Scientist: A tryptophan on a strand of the ribosomal silencing factor RsfS, from Eubacteriales, marks the site for this 66-residue minibinder.

The target is: MLTDSKKLAMEIAKIIDDKKGQDICVLNIEHISSFADYFIIASGTSTRQVKAIADEIEDKLIEKGIFPDHKEGYDTGTWILLDYLSVVVHVFVEEERHFYNLERVWKDAINENIDKA

The starting binder is: SYLREQLLEAGFSPYKAESIMIYYAVKMLDGKKALKEGILTPEQFAEFKDDLFEFVLEIVERPRNQ

In silico complex, binder last:
């Protein structure tokens, strides 16, 4: 049975995908944080696309009566955060995503060790 | 914590600072799982922890853009 937060997270991920967002990551963080159940992380190729993705998320969710509790970073469009309480959405421009993407550090370390084993 | 306070002092909002710290915690748990499963040796795990900590410090130390 899908939770309401999981349903919301998957819906947002689909909206991002339909808007051609890249590298969409849905992280279940329930075991780490009481602030949210899911992070959604995605990239756009430009600040304009990042803003367009965020706009589409808001527009589609407003149609369902769902509003963010907090929104920030829209003016610059390099890292937009939309806080839907149980789901927190992060939309980065690609350059900024790569800078903050800790998965890159982790994967590089693990892959190097595996290759040498 | 030290890293959270450093992020706030660098000018990150509480929301973004907390988001970075949550992602750090996700990666730390991934590393602990890899150690438990034998993918990482204890030496490799220690290096992983140092690399992860240093990576977050690079975020703190990056000149902020507009």

Colleague: All the structures and binding effects here, however believable, are computed rather than measured.

Scientist: The first mutant is p.Glu58Asp, in binder helix 3, where the glutamate only grazes target Phe99. What happens?

Colleague: Predicted affinity is essentially unchanged, so the starting design remains the current lead. Asp58 has no lasting target contact, suggesting a peripheral position.

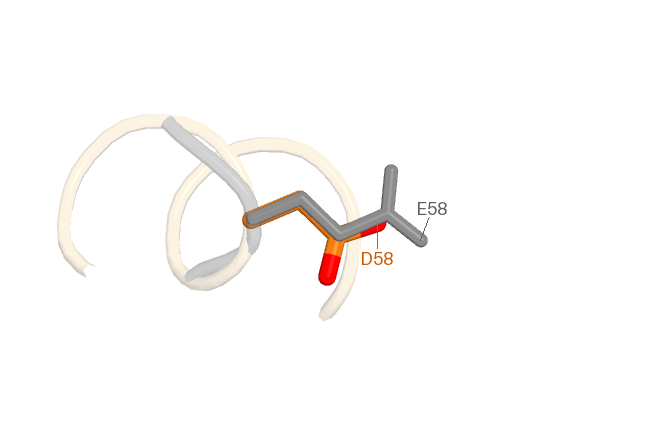
The p.Glu58Asp site, with the old side chain gray and the new orange; target residues, blue in close-ups, are too distant to appear. These views use one predicted model apiece and draw its polar contacts as dashes; the text counts only contacts that most of the models share.

Scientist: What about p.Ile20Phe? This helix 2 isoleucine rests against target Trp79 and Tyr100.

Colleague: The modelled interface deteriorates. Phe20 keeps target Tyr100 but trades Trp79 for Leu102, and the salt bridge to target Glu96 passes from binder Arg62 to Arg64. The ring probably fits this space less well.

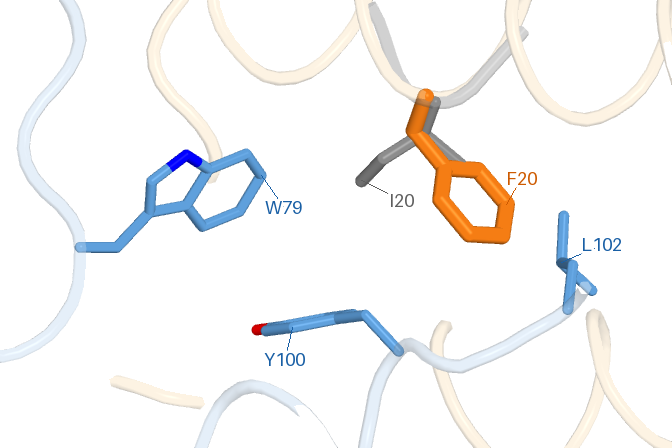
Substitution p.Ile20Phe with target Trp79, Tyr100 and Leu102.

Scientist: And p.Lys16Gln + p.Arg62Asn? Lys16, in helix 2, contacts target Glu72, Trp79 and Leu81 and hydrogen-bonds to Trp79's backbone. Arg62, in helix 3, pairs with target Glu96 and touches Phe99.

Colleague: Predicted affinity holds level, and the pair is not kept. Gln16 retains only target Trp79, and Asn62 only Phe99. Possibly compensating, binder Arg64 takes over the salt bridge and binder Tyr23 hydrogen-bonds to target Glu103's backbone.

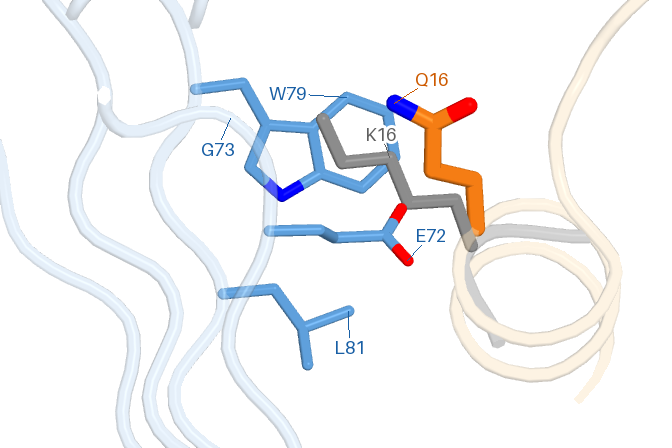
Substitution p.Lys16Gln with target Glu72, Gly73, Trp79 and Leu81.

Scientist: How does p.Leu29Ser fare? The helix 2 leucine leans on target Ile32.

Colleague: It is predicted to stabilize the complex and becomes the current lead. Ser29 merely brushes target His31 and Ile32, and binder Ile22 loses target Ser33. A small polar residue may suit this edge, though the contacts don't explain the gain.

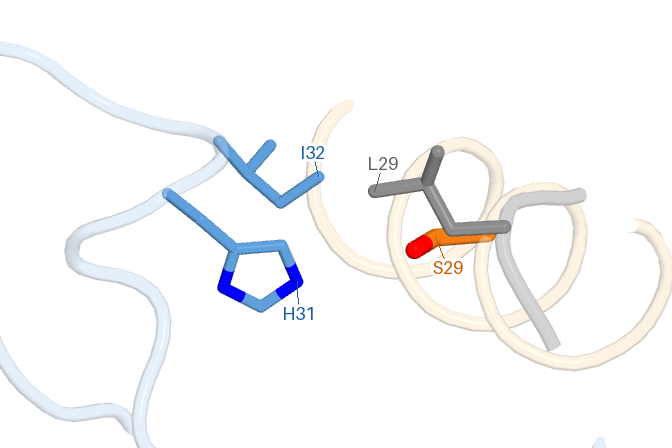
Substitution p.Leu29Ser beside target His31 and Ile32.

Scientist: What of p.Lys16Met, replacing the lysine against target Glu72, Trp79 and Leu81?

Colleague: Predicted affinity is far lower, and no reliable binding arrangement emerges. Methionine has similar reach but lacks the polar tip shared by lysine and glutamine, which may be what matters.

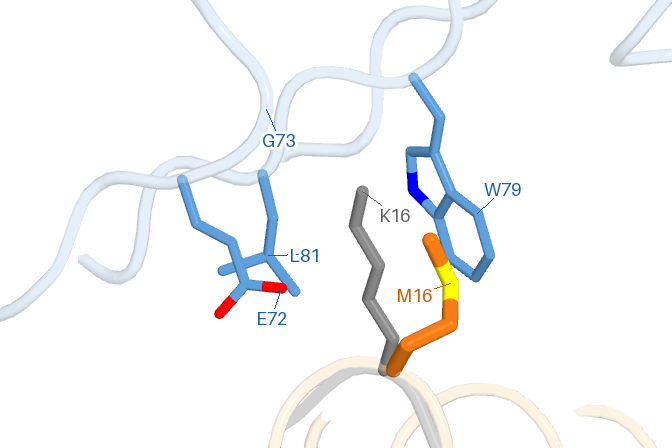
Substitution p.Lys16Met overlaid on the earlier pose, with target Glu72, Gly73, Trp79 and Leu81.

Scientist: Next is p.Leu40Pro, in a binder loop, where leucine lightly touches target Ala109 and Asn113.

Colleague: This is predicted to destabilize the complex severely. The binder cannot be placed with confidence. Proline restricts the backbone and removes hydrophobic bulk, either of which could upset the loop.

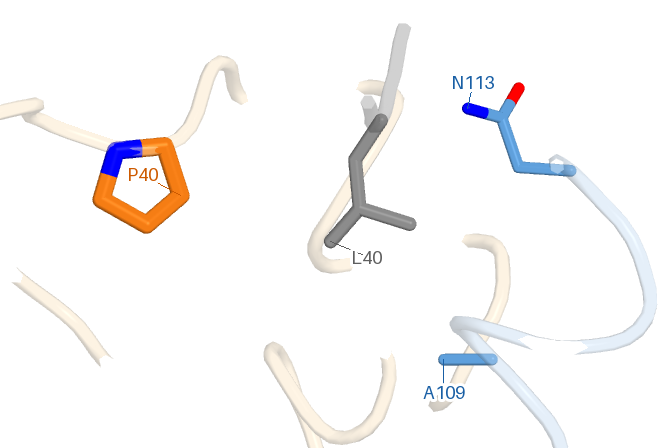
Substitution p.Leu40Pro overlaid on the earlier pose, with target Ala109 and Asn113.

Scientist: And p.Glu18Asn? In the current lead, this helix 2 glutamate has no consistent target partner.

Colleague: The modelled interface is about as good, and glutamate stays. Asparagine finds no partner either, which probably explains the indifference.

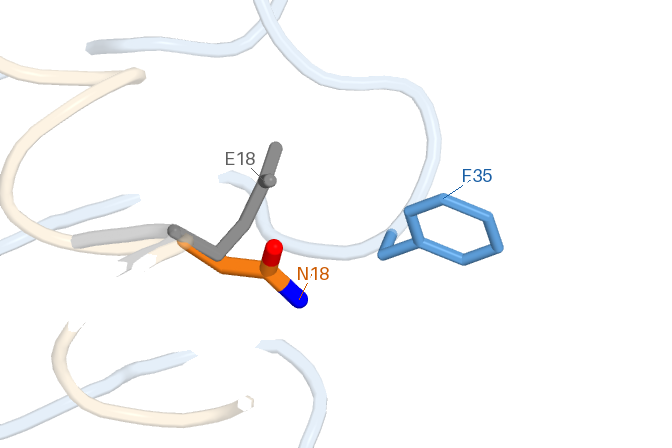
Substitution p.Glu18Asn near target Phe35.

Scientist: What about p.Lys32Glu, also in helix 2 and also without a regular target contact?

Colleague: Predicted affinity is higher, making this the current lead. Glu32 doesn't engage the target either, so contacts offer no explanation. The charge reversal might act within the binder.

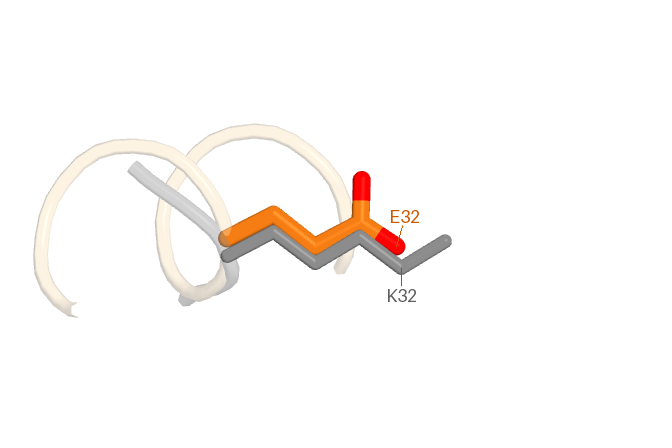
Substitution p.Lys32Glu, with no target residue near enough to draw.

Scientist: Then p.Tyr23Leu, in helix 2. Tyrosine lies against target Leu27, Ile41, Asn101 and Leu102, hydrogen-bonding to Asn101 and the Glu103 backbone.

Colleague: The modelled interface improves, and the substitution is carried forward. Leu23 gives up those contacts for target Phe39, while binder Val26 reaches target Leu27. A smaller nonpolar residue may let the helix settle better against the target's hydrophobic strands, outweighing the lost hydrogen bonds.

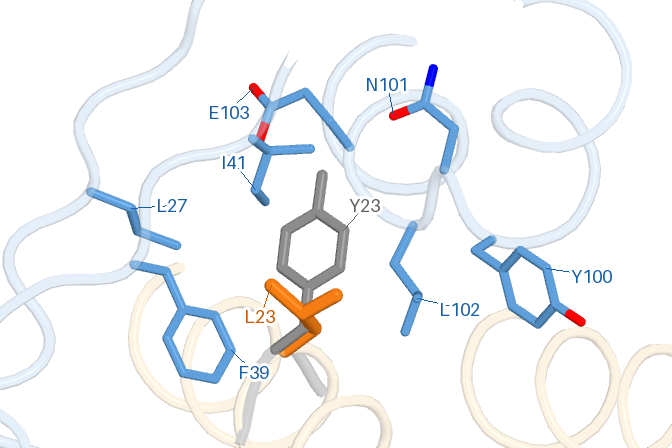
Substitution p.Tyr23Leu with target residues including Leu27, Phe39, Ile41 and Asn101.

Scientist: How about p.Lys27Ile? This helix 2 lysine contacts target Leu102 and Trp106 and forms a salt bridge with Glu103.

Colleague: Predicted affinity hardly moves, so the current lead stands. Ile27 touches target Leu102 and Glu103, binder Leu23 gains target Ile41, and binder Val26 loses target Leu27. Nonpolar packing may offset the missing salt bridge.

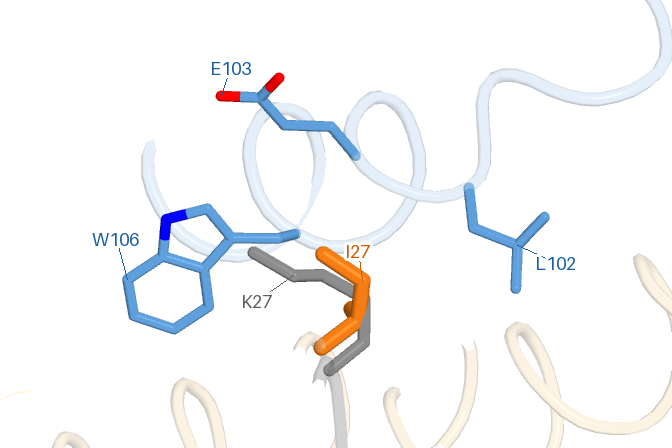
Substitution p.Lys27Ile with target Leu102, Glu103 and Trp106.

Scientist: And p.Leu52Ile, where the helix 3 leucine sits against target Leu102 and Val105?

Colleague: It is predicted to destabilize the complex. Ile52 holds neither contact, and other losses include the hydrogen bond from binder Ile39's backbone to target Asn113. Branching nearer the backbone probably gives the wrong shape to reach this patch.

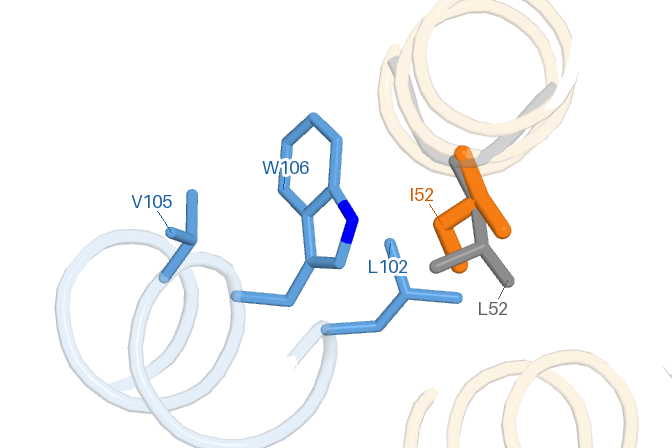
Substitution p.Leu52Ile with target Leu102, Val105 and Trp106.

Scientist: What does p.Gln66Ser do? The binder's terminal glutamine just skims target Thr76.

Colleague: It leaves predicted affinity much the same and isn't adopted. Ser66 makes no persistent contact, so this end likely contributes little.

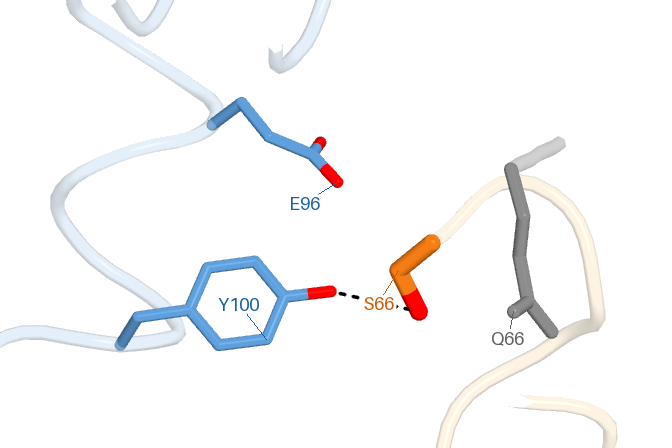
Substitution p.Gln66Ser with target Glu96 and Tyr100.

Scientist: Now p.Arg62Lys, at the arginine that pairs with target Glu96 and touches Phe99?

Colleague: Predicted affinity is lower. Lys62 keeps target Phe99 but loses the salt bridge despite its charge. Arginine's longer reach and forked tip probably suit the geometry better.

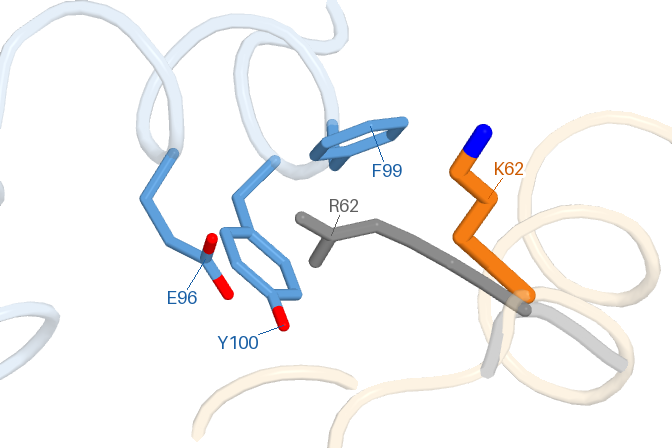
Substitution p.Arg62Lys with target Glu96, Phe99 and Tyr100.

Scientist: And p.Arg62Asn alone, starting from those same contacts?

Colleague: The modelled interface deteriorates. Asn62 also retains target Phe99 without Glu96. Unlike in the earlier double mutant, binder Arg64 supplies no replacement bridge, which may explain the difference.

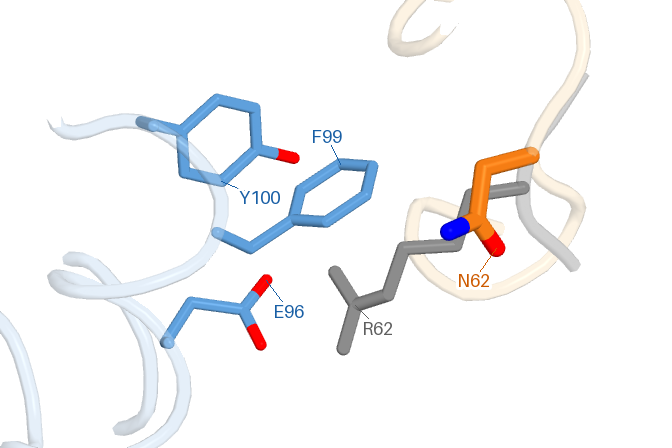
Substitution p.Arg62Asn with target Glu96, Phe99 and Tyr100.

Scientist: What about p.Lys16Arg, at the lysine touching target Glu72, Trp79 and Leu81?

Colleague: Predicted affinity is comparable, and lysine stays. Arg16 loses target Leu81, preserves the bond to Trp79's backbone and adds a salt bridge with Glu72. That fits a preference for a long side chain with a polar end.

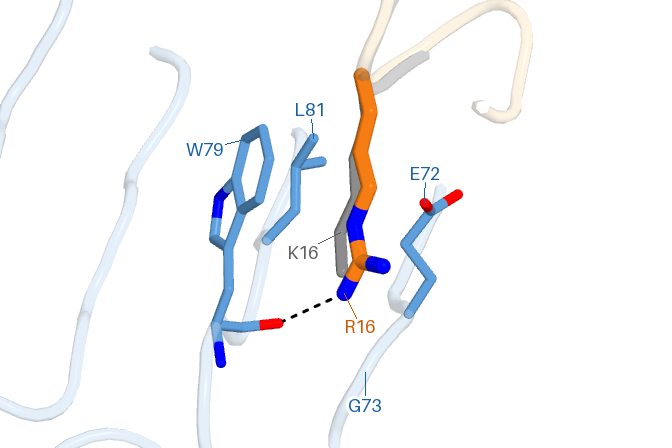
Substitution p.Lys16Arg with target Glu72, Gly73, Trp79 and Leu81.

Scientist: And p.Leu40Asp, at the loop leucine grazing target Ala109 and Asn113?

Colleague: The modelled interface deteriorates sharply. Asp40 has no stable partner and the binder shifts: its Tyr15 gains contacts while its Ala25, Val26 and Lys27 lose some. Together with the proline result, this suggests that leucine's hydrophobic bulk helps position the binder.

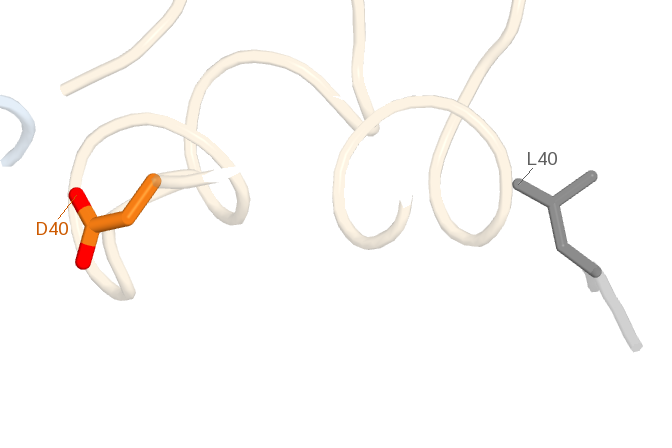
Substitution p.Leu40Asp, with the old binder overlaid on the new pose and no target residue close enough to show.

Scientist: Next comes p.Lys27Ile + p.Pro63Lys. Lys27 meets target Leu102, Glu103 and Trp106, while Pro63, in helix 3, has no sustained contact.

Colleague: The pair is predicted to stabilize the complex and joins the current lead. Ile27 rests on target Leu102 and Glu103, and Lys63 finds no partner. Since p.Lys27Ile alone is neutral, p.Pro63Lys seems to make the difference, independently or in combination, perhaps because lysine suits a helix better than proline.

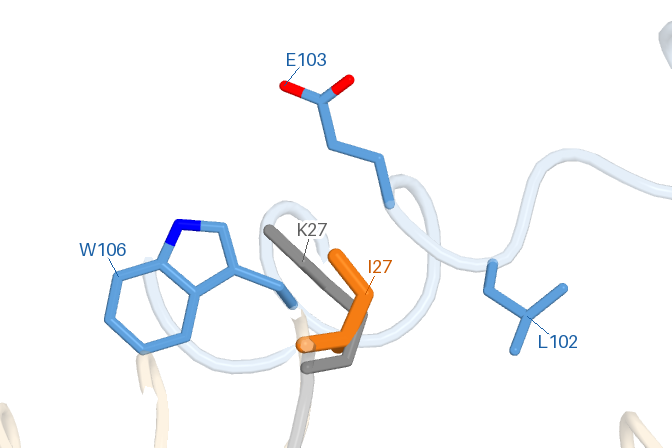
Substitution p.Lys27Ile in the double mutant, with target Leu102, Glu103 and Trp106.

Scientist: How does p.Leu52Phe fare, at the leucine against target Leu102 and Val105?

Colleague: Predicted affinity is much lower. Phe52 keeps both and adds target Trp106, but binder Ala34 loses that tryptophan and binder Ile39 loses its bond to target Asn113. The larger ring may wedge its neighbours away.

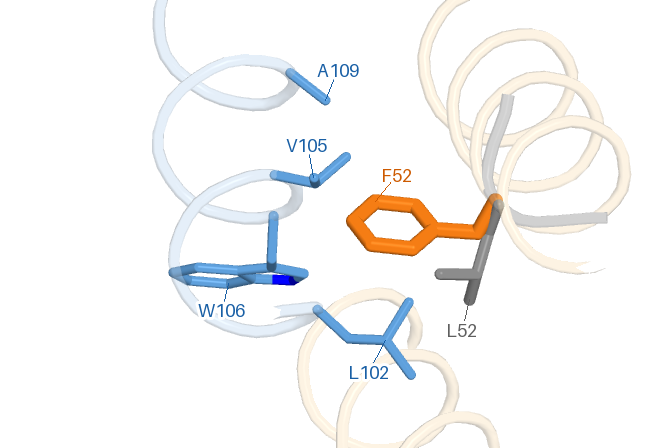
Substitution p.Leu52Phe with target Leu102, Val105, Trp106 and Ala109.

Scientist: And p.Asp30Ile + p.Arg62Tyr? Asp30, in helix 2, touches target Trp106, while Arg62 engages target Glu96 and Phe99.

Colleague: The modelled interface is about equally favorable, so neither is kept. Ile30 still meets target Trp106. Tyr62 hydrogen-bonds to target Glu96 and lies against Phe99 and Tyr100, possibly replacing the salt bridge, though the substitutions' effects can't be separated.

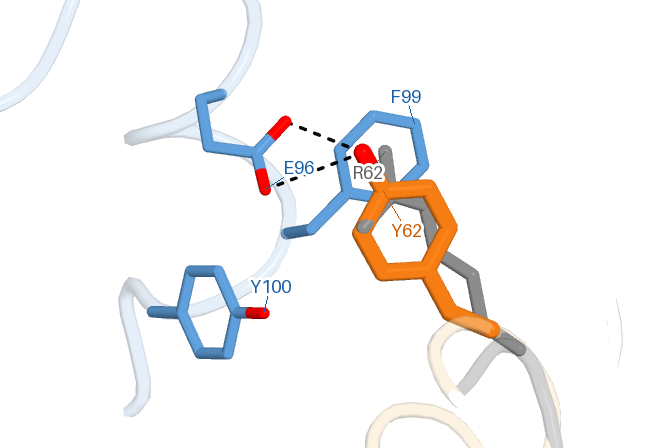
Substitution p.Arg62Tyr with target Glu96, Phe99 and Tyr100.

Scientist: Which design comes out best overall?

Colleague: The one carrying p.Tyr23Leu + p.Lys27Ile + p.Leu29Ser + p.Lys32Glu + p.Pro63Lys. Its predicted affinity is far higher than the starting design's, and its interface is modelled with confidence.

Its sequence is: SYLREQLLEAGFSPYKAESIMILYAVIMSDGEKALKEGILTPEQFAEFKDDLFEFVLEIVERKRNQ

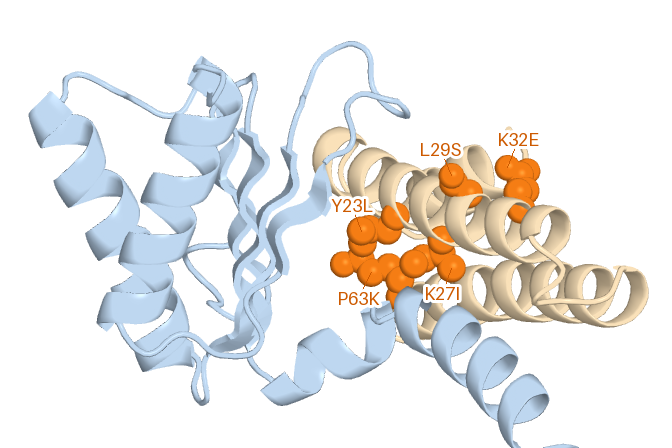
The final complex, with the target pale blue, the binder pale orange and side chains that differ from the start as orange spheres.

Scientist: So what does this target want from a binder?

Colleague: The predictions favor a closely fitted hydrophobic face. Binder Ile20 covers target Trp79 and Tyr100, Leu23 covers target Phe39 and Ile41, and Leu52 covers target Leu102 and Val105. Binder Phe12, Phe48 and Phe55 extend that face, though no mutant tests them. Around it, they favor a long, polar-tipped residue at binder position 16, a partner for target Glu96 such as Arg62, and leucine at 40. Binder Ser29, Glu32 and the Ile27 and Lys63 combination are also preferred, for less certain reasons.

In the binder, the predictions argue against phenylalanine at 20 or 52, isoleucine at 52, methionine at 16, proline or aspartate at 40, and changes at 62 that leave target Glu96 unpaired.